Editing a minibinder against an Auritidibacter flavodoxin domain-containing protein

Target sequence: MATIVTCDSRHHSTREIADYIVEVLRTTNGSAAVFAELDEVGNNIDNIDALVVLAPIYQGKFSEVASRVILANQAELARKSLFVAAVGIAEQLPQDVSDVLTSYRPRELGYFRGKIDPSVLSGAEKRHVDESEYGDFRDWDAIKRWAQTIGNRGAN

Starting binder: SREELRRAYRAFLERSHPLPGSAGVLLRFVEALREINDGYSPELSRLIATIERRAEIVRAVEEEAARQ

Predicted complex (target, then binder):
């Protein structure tokens, strides 16, 4: 299964999750998985079987750049396997975000908590995050299980 | 399984679009395929070399377009 894993790469912690998913797909499932930038997806969509899109939730919305890439390739993705995961600070995926992502018709929809620290927050975001809420909340076992699930689903 | 992977990559080669993808992404797939092949299969090695040669052609086309 030829797979592109892409993300909104402006957030370092989201990129680290994407890179780990590539590794799990390559070593555990034997998939040819590569990372590619969001702007590389369109030119390469016809050469892949599956697309995995990860992106943060910004101020209650899934990344608009990632959404635009999904929507721009929707016709091609109808014949491919689409997998989407949101990365956020909340304990659960907000329902309005879940509704939007479900409308893209992914085969699997994932949600992971990210890393919350001052080095990755804008000035506006820092005003909305209490210092006691900083930390690395990534559950690498959950991420691995999700990558194994999408690797198995893509093979079918 | 390695058999499923070989079949997927043979299908990938046969589906190669006449308007090619990007050289950079094709070469990332070459690297991924070499890692999975692990030197095990001469057949898979030939398929990898075919993708690599196509990537070189695509790169030449991209470089020509960038000069315009």
């Amino acid at each position: 299964m030829a797979t592109i894993v892409t993300c909104d790469s402006r957030h370092h912690s989201t990129r680290e999750i994407a890179d780990y998913i590539v590794e799990v797909l390559r070593t555990t499932n034997g998939s040819a998985a590569v990372f590619a930038e969001l702007d590389e997806v369109g030119n390469n969509i016809d050469n892949i079987d599956a697309l995995v899109v990860l992106a943060p939730i910004y101020q209650g919305k899934f990344s608009e750049v990632a959404s635009r890439v999904i929507l721009a390739n929707q016709a091609e993705l109808a014949r491919k396997s689409l997998f989407v995961a949101a990365v956020g600070i909340a304990e659960q995926l907000p329902q309005d975000v879940s509704d939007v992502l479900t409308s893209y018709r992914p085969r699997e929809l994932g949600y992971f908590r990210g890393k919350i620290d001052p080095s990755v927050l804008s000035g506006a975001e820092k005003r909305h995050v209490d210092e006691s809420e900083y930390g690395d909340f990534r559950d690498w076992d959950a991420i691995k299980r999700w990558a194994q699930t999408i690797g198995n689903r893509g093979a079918n | 399984s390695r058999e499923e992977l070989r079949r997927a990559y043979r299908a990938f080669l046969e589906r190669s679009h006449p308007l090619p993808g990007s050289a950079g992404v094709l070469l990332r797939f070459v690297e991924a395929l070499r890692e999975i092949n692990d030197g095990y299969s001469p057949e898979l090695s030939r398929l990898i070399a075919t993708i690599e040669r196509r990537a070189e052609i695509v790169r030449a086309v991209e470089e020509e377009a960038a000069r315009q």

All structures and binding effects described here, however plausible, were computed rather than measured.

Round 1 made the edit G21T, and the complex was predicted to form far less readily. The binder's loop glycine had only grazed target N43, N44 and N47, and the variant could not be placed reliably. The loop may need glycine's flexibility or lack room for a branched side chain. The starting design remained the parent.

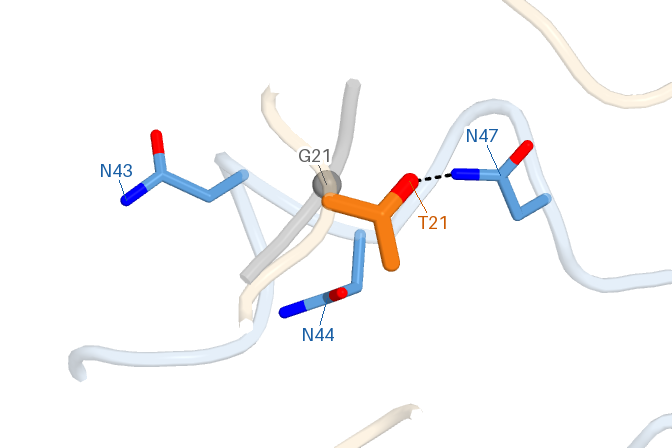
G21T beside target N43, N44 and N47, with the old side chain gray, the new one orange and target residues blue. Throughout, dashed lines are the polar contacts of just the one model drawn; the discussion ignores those that don't recur across predictions.

Round 2 tried S16D, which, per the model, left recognition of the target about the same. This loop serine had brushed target N47, whereas aspartate made no steady contact, and binder F12 also came away from N47. Those contacts seemed to matter little here. The edit was not kept.

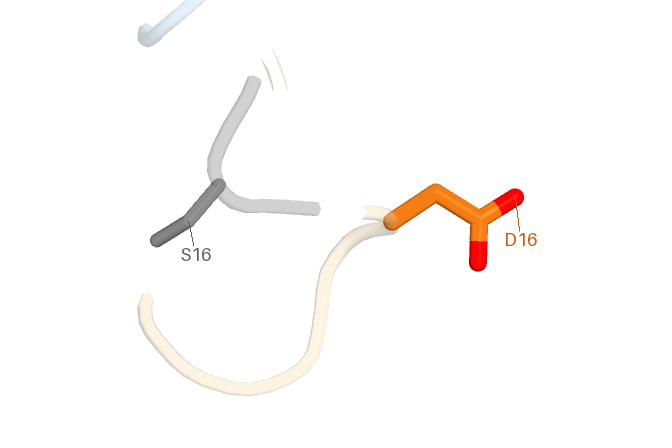
S16D, with the old binder laid onto the new pose and no target residue near enough to draw.

Round 3 combined Y9M, F29H and A32W, and the binder was expected to bind far worse. Y9 in helix 1 and A32 in helix 2 had both rested on the target's A32, while F29 in helix 2 had covered target A2, T3, I4, A32, V34 and I48. No dependable pose emerged. A polar ring on that largely hydrophobic patch or a bulky tryptophan beside it could have been responsible. The parent stood.

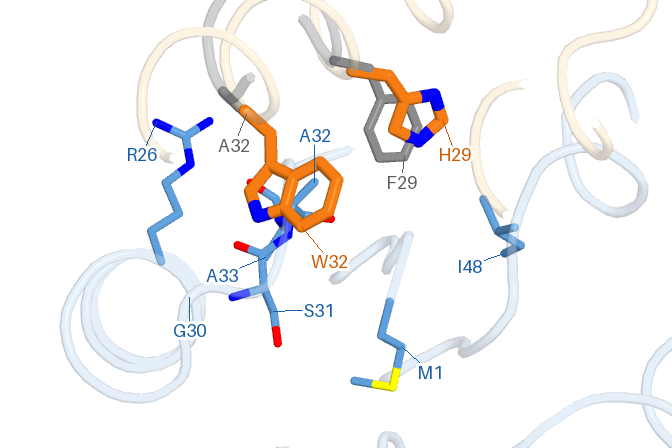
F29H and A32W laid onto the earlier pose, near target M1, R26, G30 to A33 and I48.

Round 4 paired A8S with A49D, and predicted target engagement improved. Position 8 in helix 1 skimmed target M1 before and after, and binder position 49 in helix 3 never made steady contact. Binder S22 even lost its hydrogen bonds to target N44, so the contacts did not explain the gain. This variant became the parent.

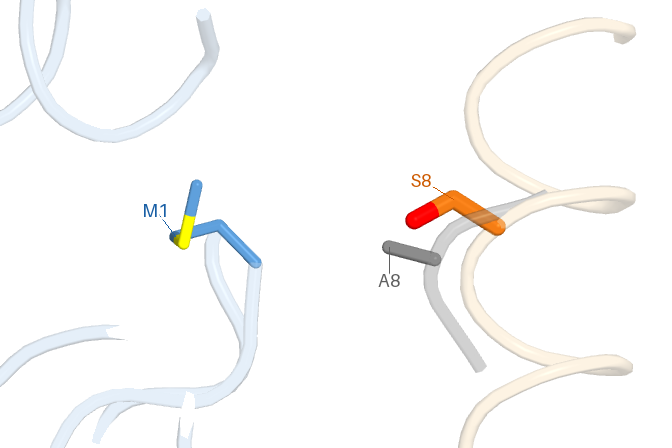
A8S next to target M1.

Round 5 introduced L26K, and the result was a steep decline in modelled binding. The helix 2 leucine had lightly touched target N44 and N47; lysine held no contact, although binder S22 regained a backbone hydrogen bond to N44. The leucine may have supported the binder's own packing, a job poorly suited to a charged residue. The edit was dropped.

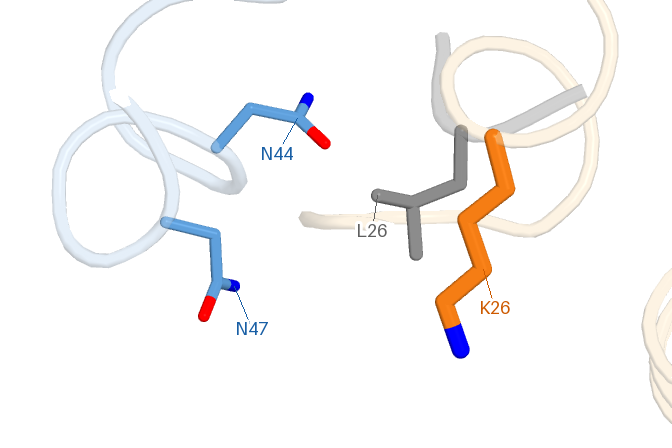
L26K with target N44 and N47.

Round 6 tested Y9F, F29L and E35F, and predicted binding deteriorated sharply. F9 lost the contact with target A32, and L29 kept only V34 from the patch that phenylalanine had covered. In helix 2, binder F35 lay against target R26 and T27 but gave up the glutamate's salt bridge to R26. New hydrogen bonds from binder R15 and S22 evidently did not compensate, and the parent was retained.

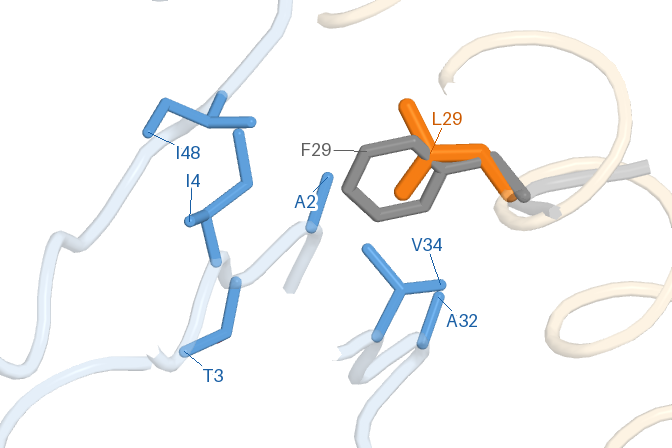
F29L over target A2, T3, I4, A32, V34 and I48.

Round 7 made S22N, and the complex was predicted to form more readily. The loop serine had been in slight contact with target N43 and N44, and asparagine extended this to N47, while binder Y9 began packing on target M1. A neutral amide plausibly suited this asparagine-rich loop, though it made no hydrogen bond there. The edit was carried forward.

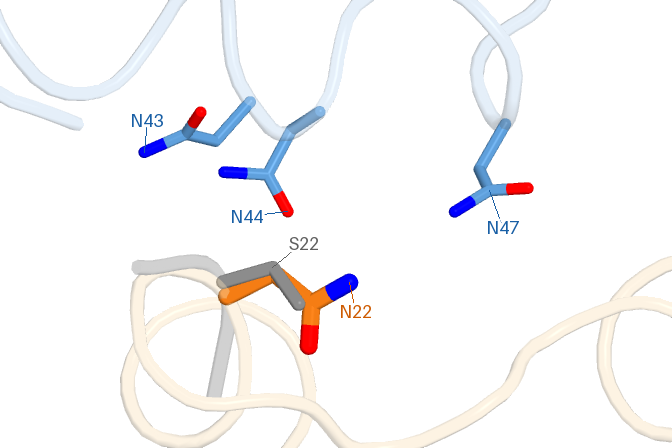
S22N beside target N43, N44 and N47.

Round 8 brought S8M and R28Q, which, per the model, severely impaired recognition. S8 had only skirted target M1 and D49, but R28 in helix 2 had packed on target V34, hydrogen-bonded to the F35 backbone and formed a salt bridge with E40. The variant had no trustworthy pose. Losing arginine's charge and reach seemed the likelier cause, although methionine was not tested alone. Neither edit was kept.

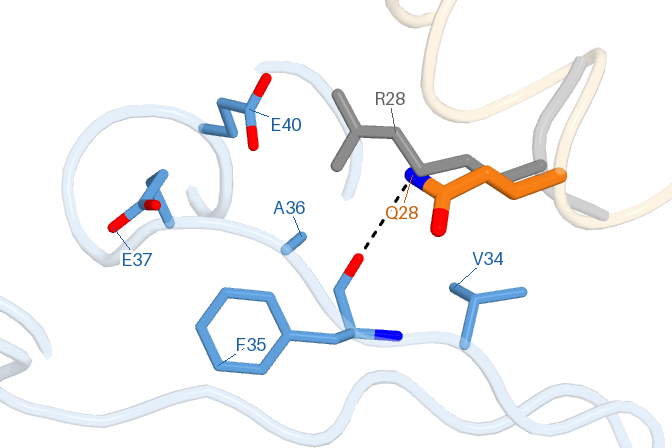
R28Q near target V34, F35, A36, E37 and E40.

Round 9 combined L5Q, I57E and A65I, and the binder was expected to bind better. L5 in helix 1 had scarcely reached target M1 and G30, whereas glutamine hydrogen-bonded to the backbone of N29 and G30. Binder Y9 also gained a hydrogen bond to the target M1 backbone. An amide is a natural partner for an exposed loop backbone, but the helix 3 edits, though without steady target contact, may have contributed. All three entered the new parent.

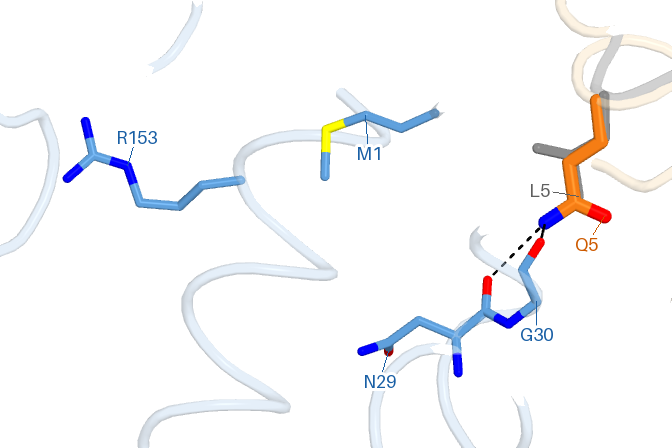
L5Q with target M1, N29, G30 and R153.

Round 10 tried R15M, and predicted engagement fell. The helix 1 arginine had formed a salt bridge with target D49 and a hydrogen bond to the N47 backbone. Methionine, long but uncharged, made neither, suggesting that arginine's charged tip was what counted. The parent kept R15.

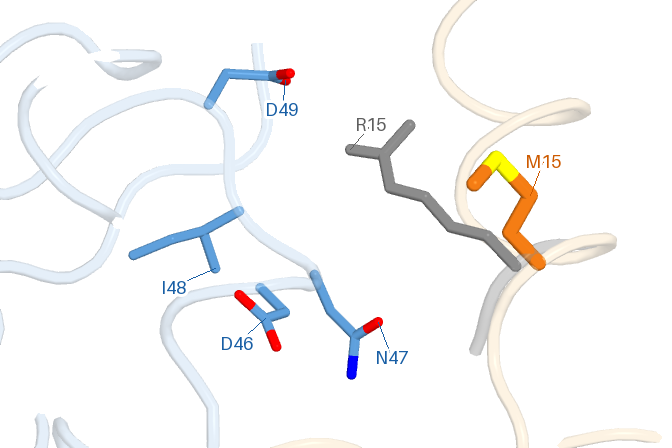
R15M facing target D46, N47, I48 and D49.

Round 11 introduced Y9V, R28K and F29H, and modelled binding declined. V9 lost the tyrosine's packing and its hydrogen bonds to the backbone of target M1, G30 and A32. K28 held target V34 and F35 but not the E40 salt bridge. H29 stayed on much of the hydrophobic patch and hydrogen-bonded to the backbone of target T3 and A32, but lost I48. Histidine could therefore fit, though the blame could not be apportioned. The set was discarded.

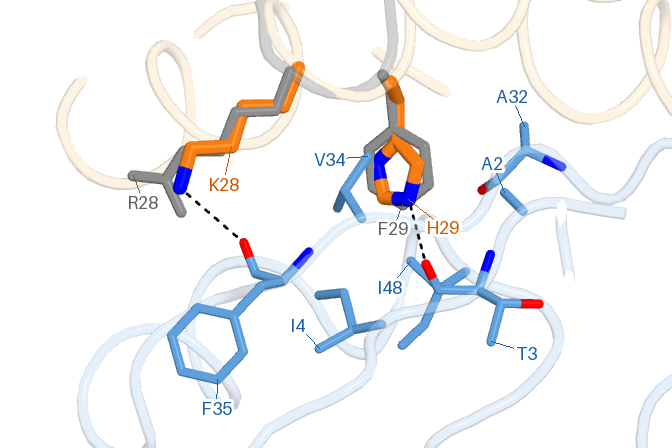
F29H and R28K against target A2, T3, I4, A32, V34, F35 and I48.

Round 12 tested S1N, G21S and L33A, and predicted binding worsened. N1, at the binder's tip, grazed target T27, and S21 packed on target N43, but trimming L33 in helix 2 removed its contact with target A32. Binder Q5 switched its hydrogen bonding to the target R26 backbone, and Y9 lost its bond to M1. Either the lost leucine or a less flexible loop might have been the cost. The parent was unchanged.

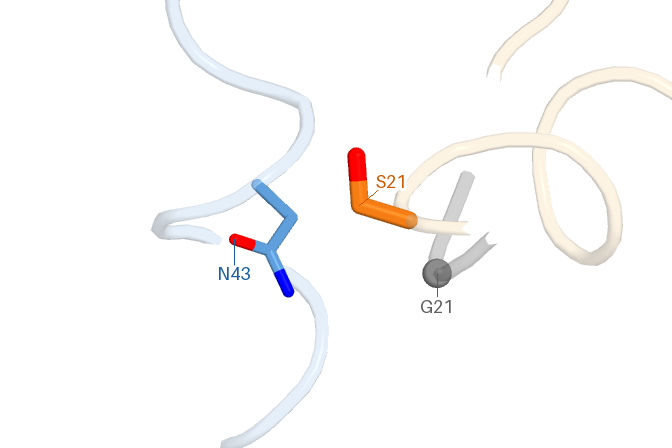
G21S beside target N43.

Round 13 made V25H, and the complex was predicted to form much less readily. The helix 2 valine had nestled against target E40 and N44, and with histidine no convincing pose was found. The larger ring probably did not fit that space, and valine stayed.

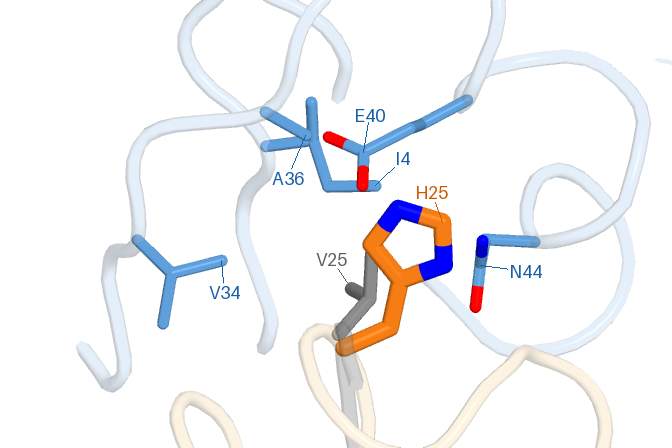
V25H laid onto the earlier pose, near target I4, V34, A36, E40 and N44.

Round 14 combined A23V, F29V and E63A, which, per the model, greatly weakened recognition. Binder positions 23 and 63 had no steady target contact in either form. V29, like leucine earlier, reached only target V34; the pose shifted and helix 1 rearranged its hydrogen bonds. This suggested that smaller aliphatic side chains could not span the patch. The edits were set aside.

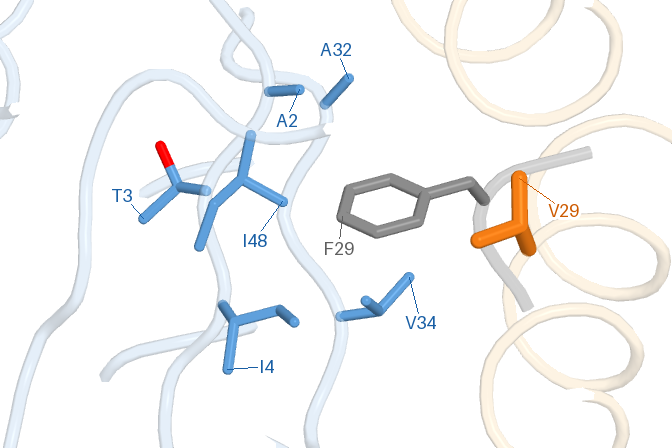
F29V over target A2, T3, I4, A32, V34 and I48.

Round 15 brought R15P, F29W and A32S, and the binder was expected to bind far worse. The edits removed the partner of target D49, enlarged the ring on the hydrophobic patch and made the residue against target R26 polar. No reliable pose resulted. Proline may also have distorted helix 1, but no single cause could be isolated. The parent stood.

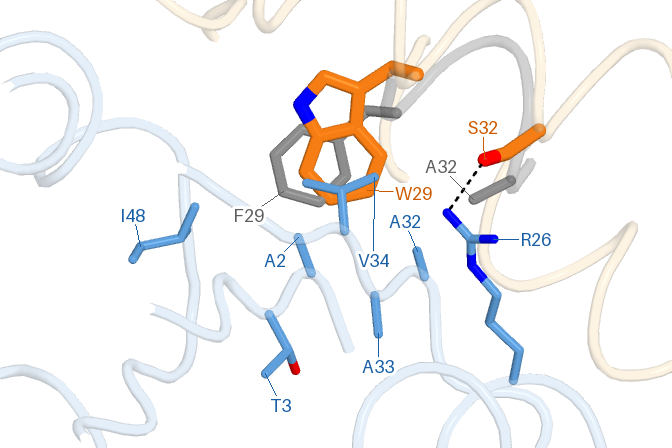
F29W and A32S near target A2, T3, R26, A32, A33, V34 and I48.

Round 16 tried I36S, and predicted engagement dropped steeply. The helix 2 isoleucine had lain across target G30, S31 and A32, and serine held none of them. Binder Q5 and Y9 also lost hydrogen bonds to target N29 and M1, respectively, so isoleucine's bulk probably steadied this whole end of the interface. I36 was retained.

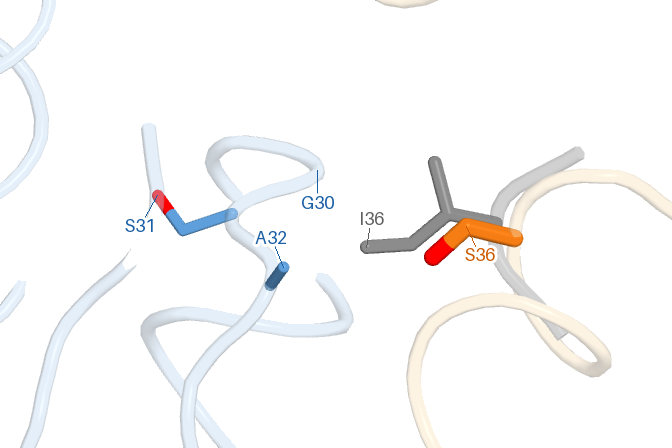
I36S with target G30, S31 and A32.

Round 17 introduced Q5R and N22D, and modelled binding fell a long way. Q5 had bonded to the backbone of target N29 and G30, and N22 had lightly met target N43, N44 and N47. The variant could not be placed with confidence. Both edits swapped a neutral amide for a charge, which either site might have tolerated poorly. Neither was kept.

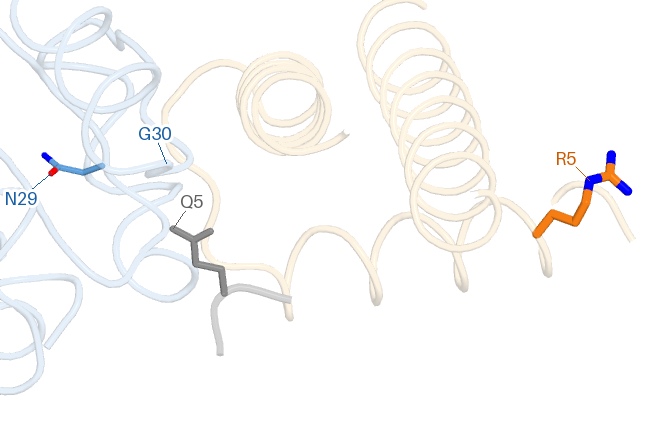
Q5R laid onto the earlier pose, beside target N29 and G30.

Round 18 tested R15N, V25H and F29Y, and predicted binding deteriorated greatly. No credible pose replaced the parent's, in which R15 met target D49, V25 met E40 and N44, and F29 covered the hydrophobic patch. V25H alone had already had this effect, so little could be learned about the other edits. The variant was dropped.

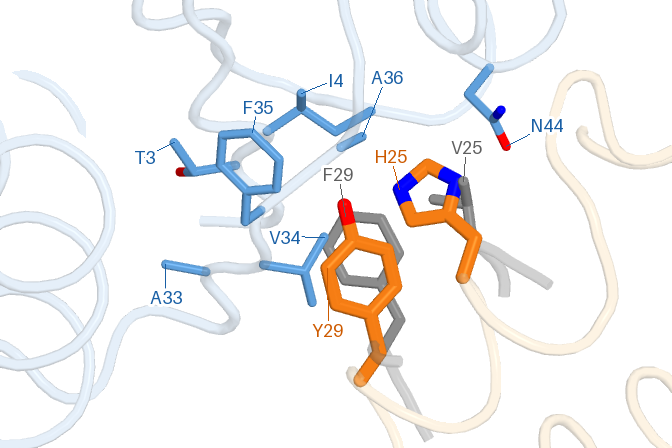
F29Y and V25H laid onto the earlier pose, near target T3, I4, A33 to A36 and N44.

The best design was the parent from round 9, carrying L5Q, A8S, S22N, A49D, I57E and A65I. It was predicted to bind far better than the start, with a confidently modelled interface.

Final binder: SREEQRRSYRAFLERSHPLPGNAGVLLRFVEALREINDGYSPELSRLIDTIERRAEEVRAVEEEIARQ

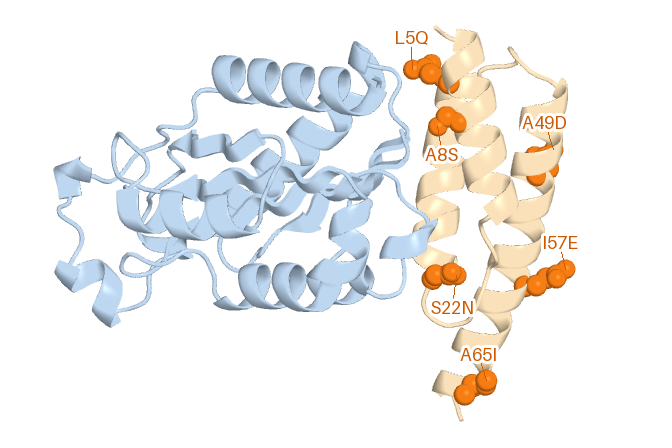
The final complex, with the target pale blue, the binder pale orange and side chains that differ from the start as orange spheres.

Overall, the predictions favored a hydrophobic centre on helix 2: binder F29 spanning the target's strands around I4, A32 and V34, compact V25 against E40 and N44, and bulky I36, alongside L33, near target A32. Every variant that replaced F29 fared worse, though always with other edits present. Around that centre they favored salt bridges from binder R15 to target D49, R28 to E40 and E35 to R26, with R15 the only one tested alone. Binder Q5 and Y9 supplied hydrogen bonds to the target's backbone near M1 and G30, and the binder's loop did best with glycine at 21 and asparagine at 22. The clearest things to avoid in the binder were threonine at 21, a bulky ring at 25, lysine at 26, a small polar residue at 36 and loss of the charge at 15.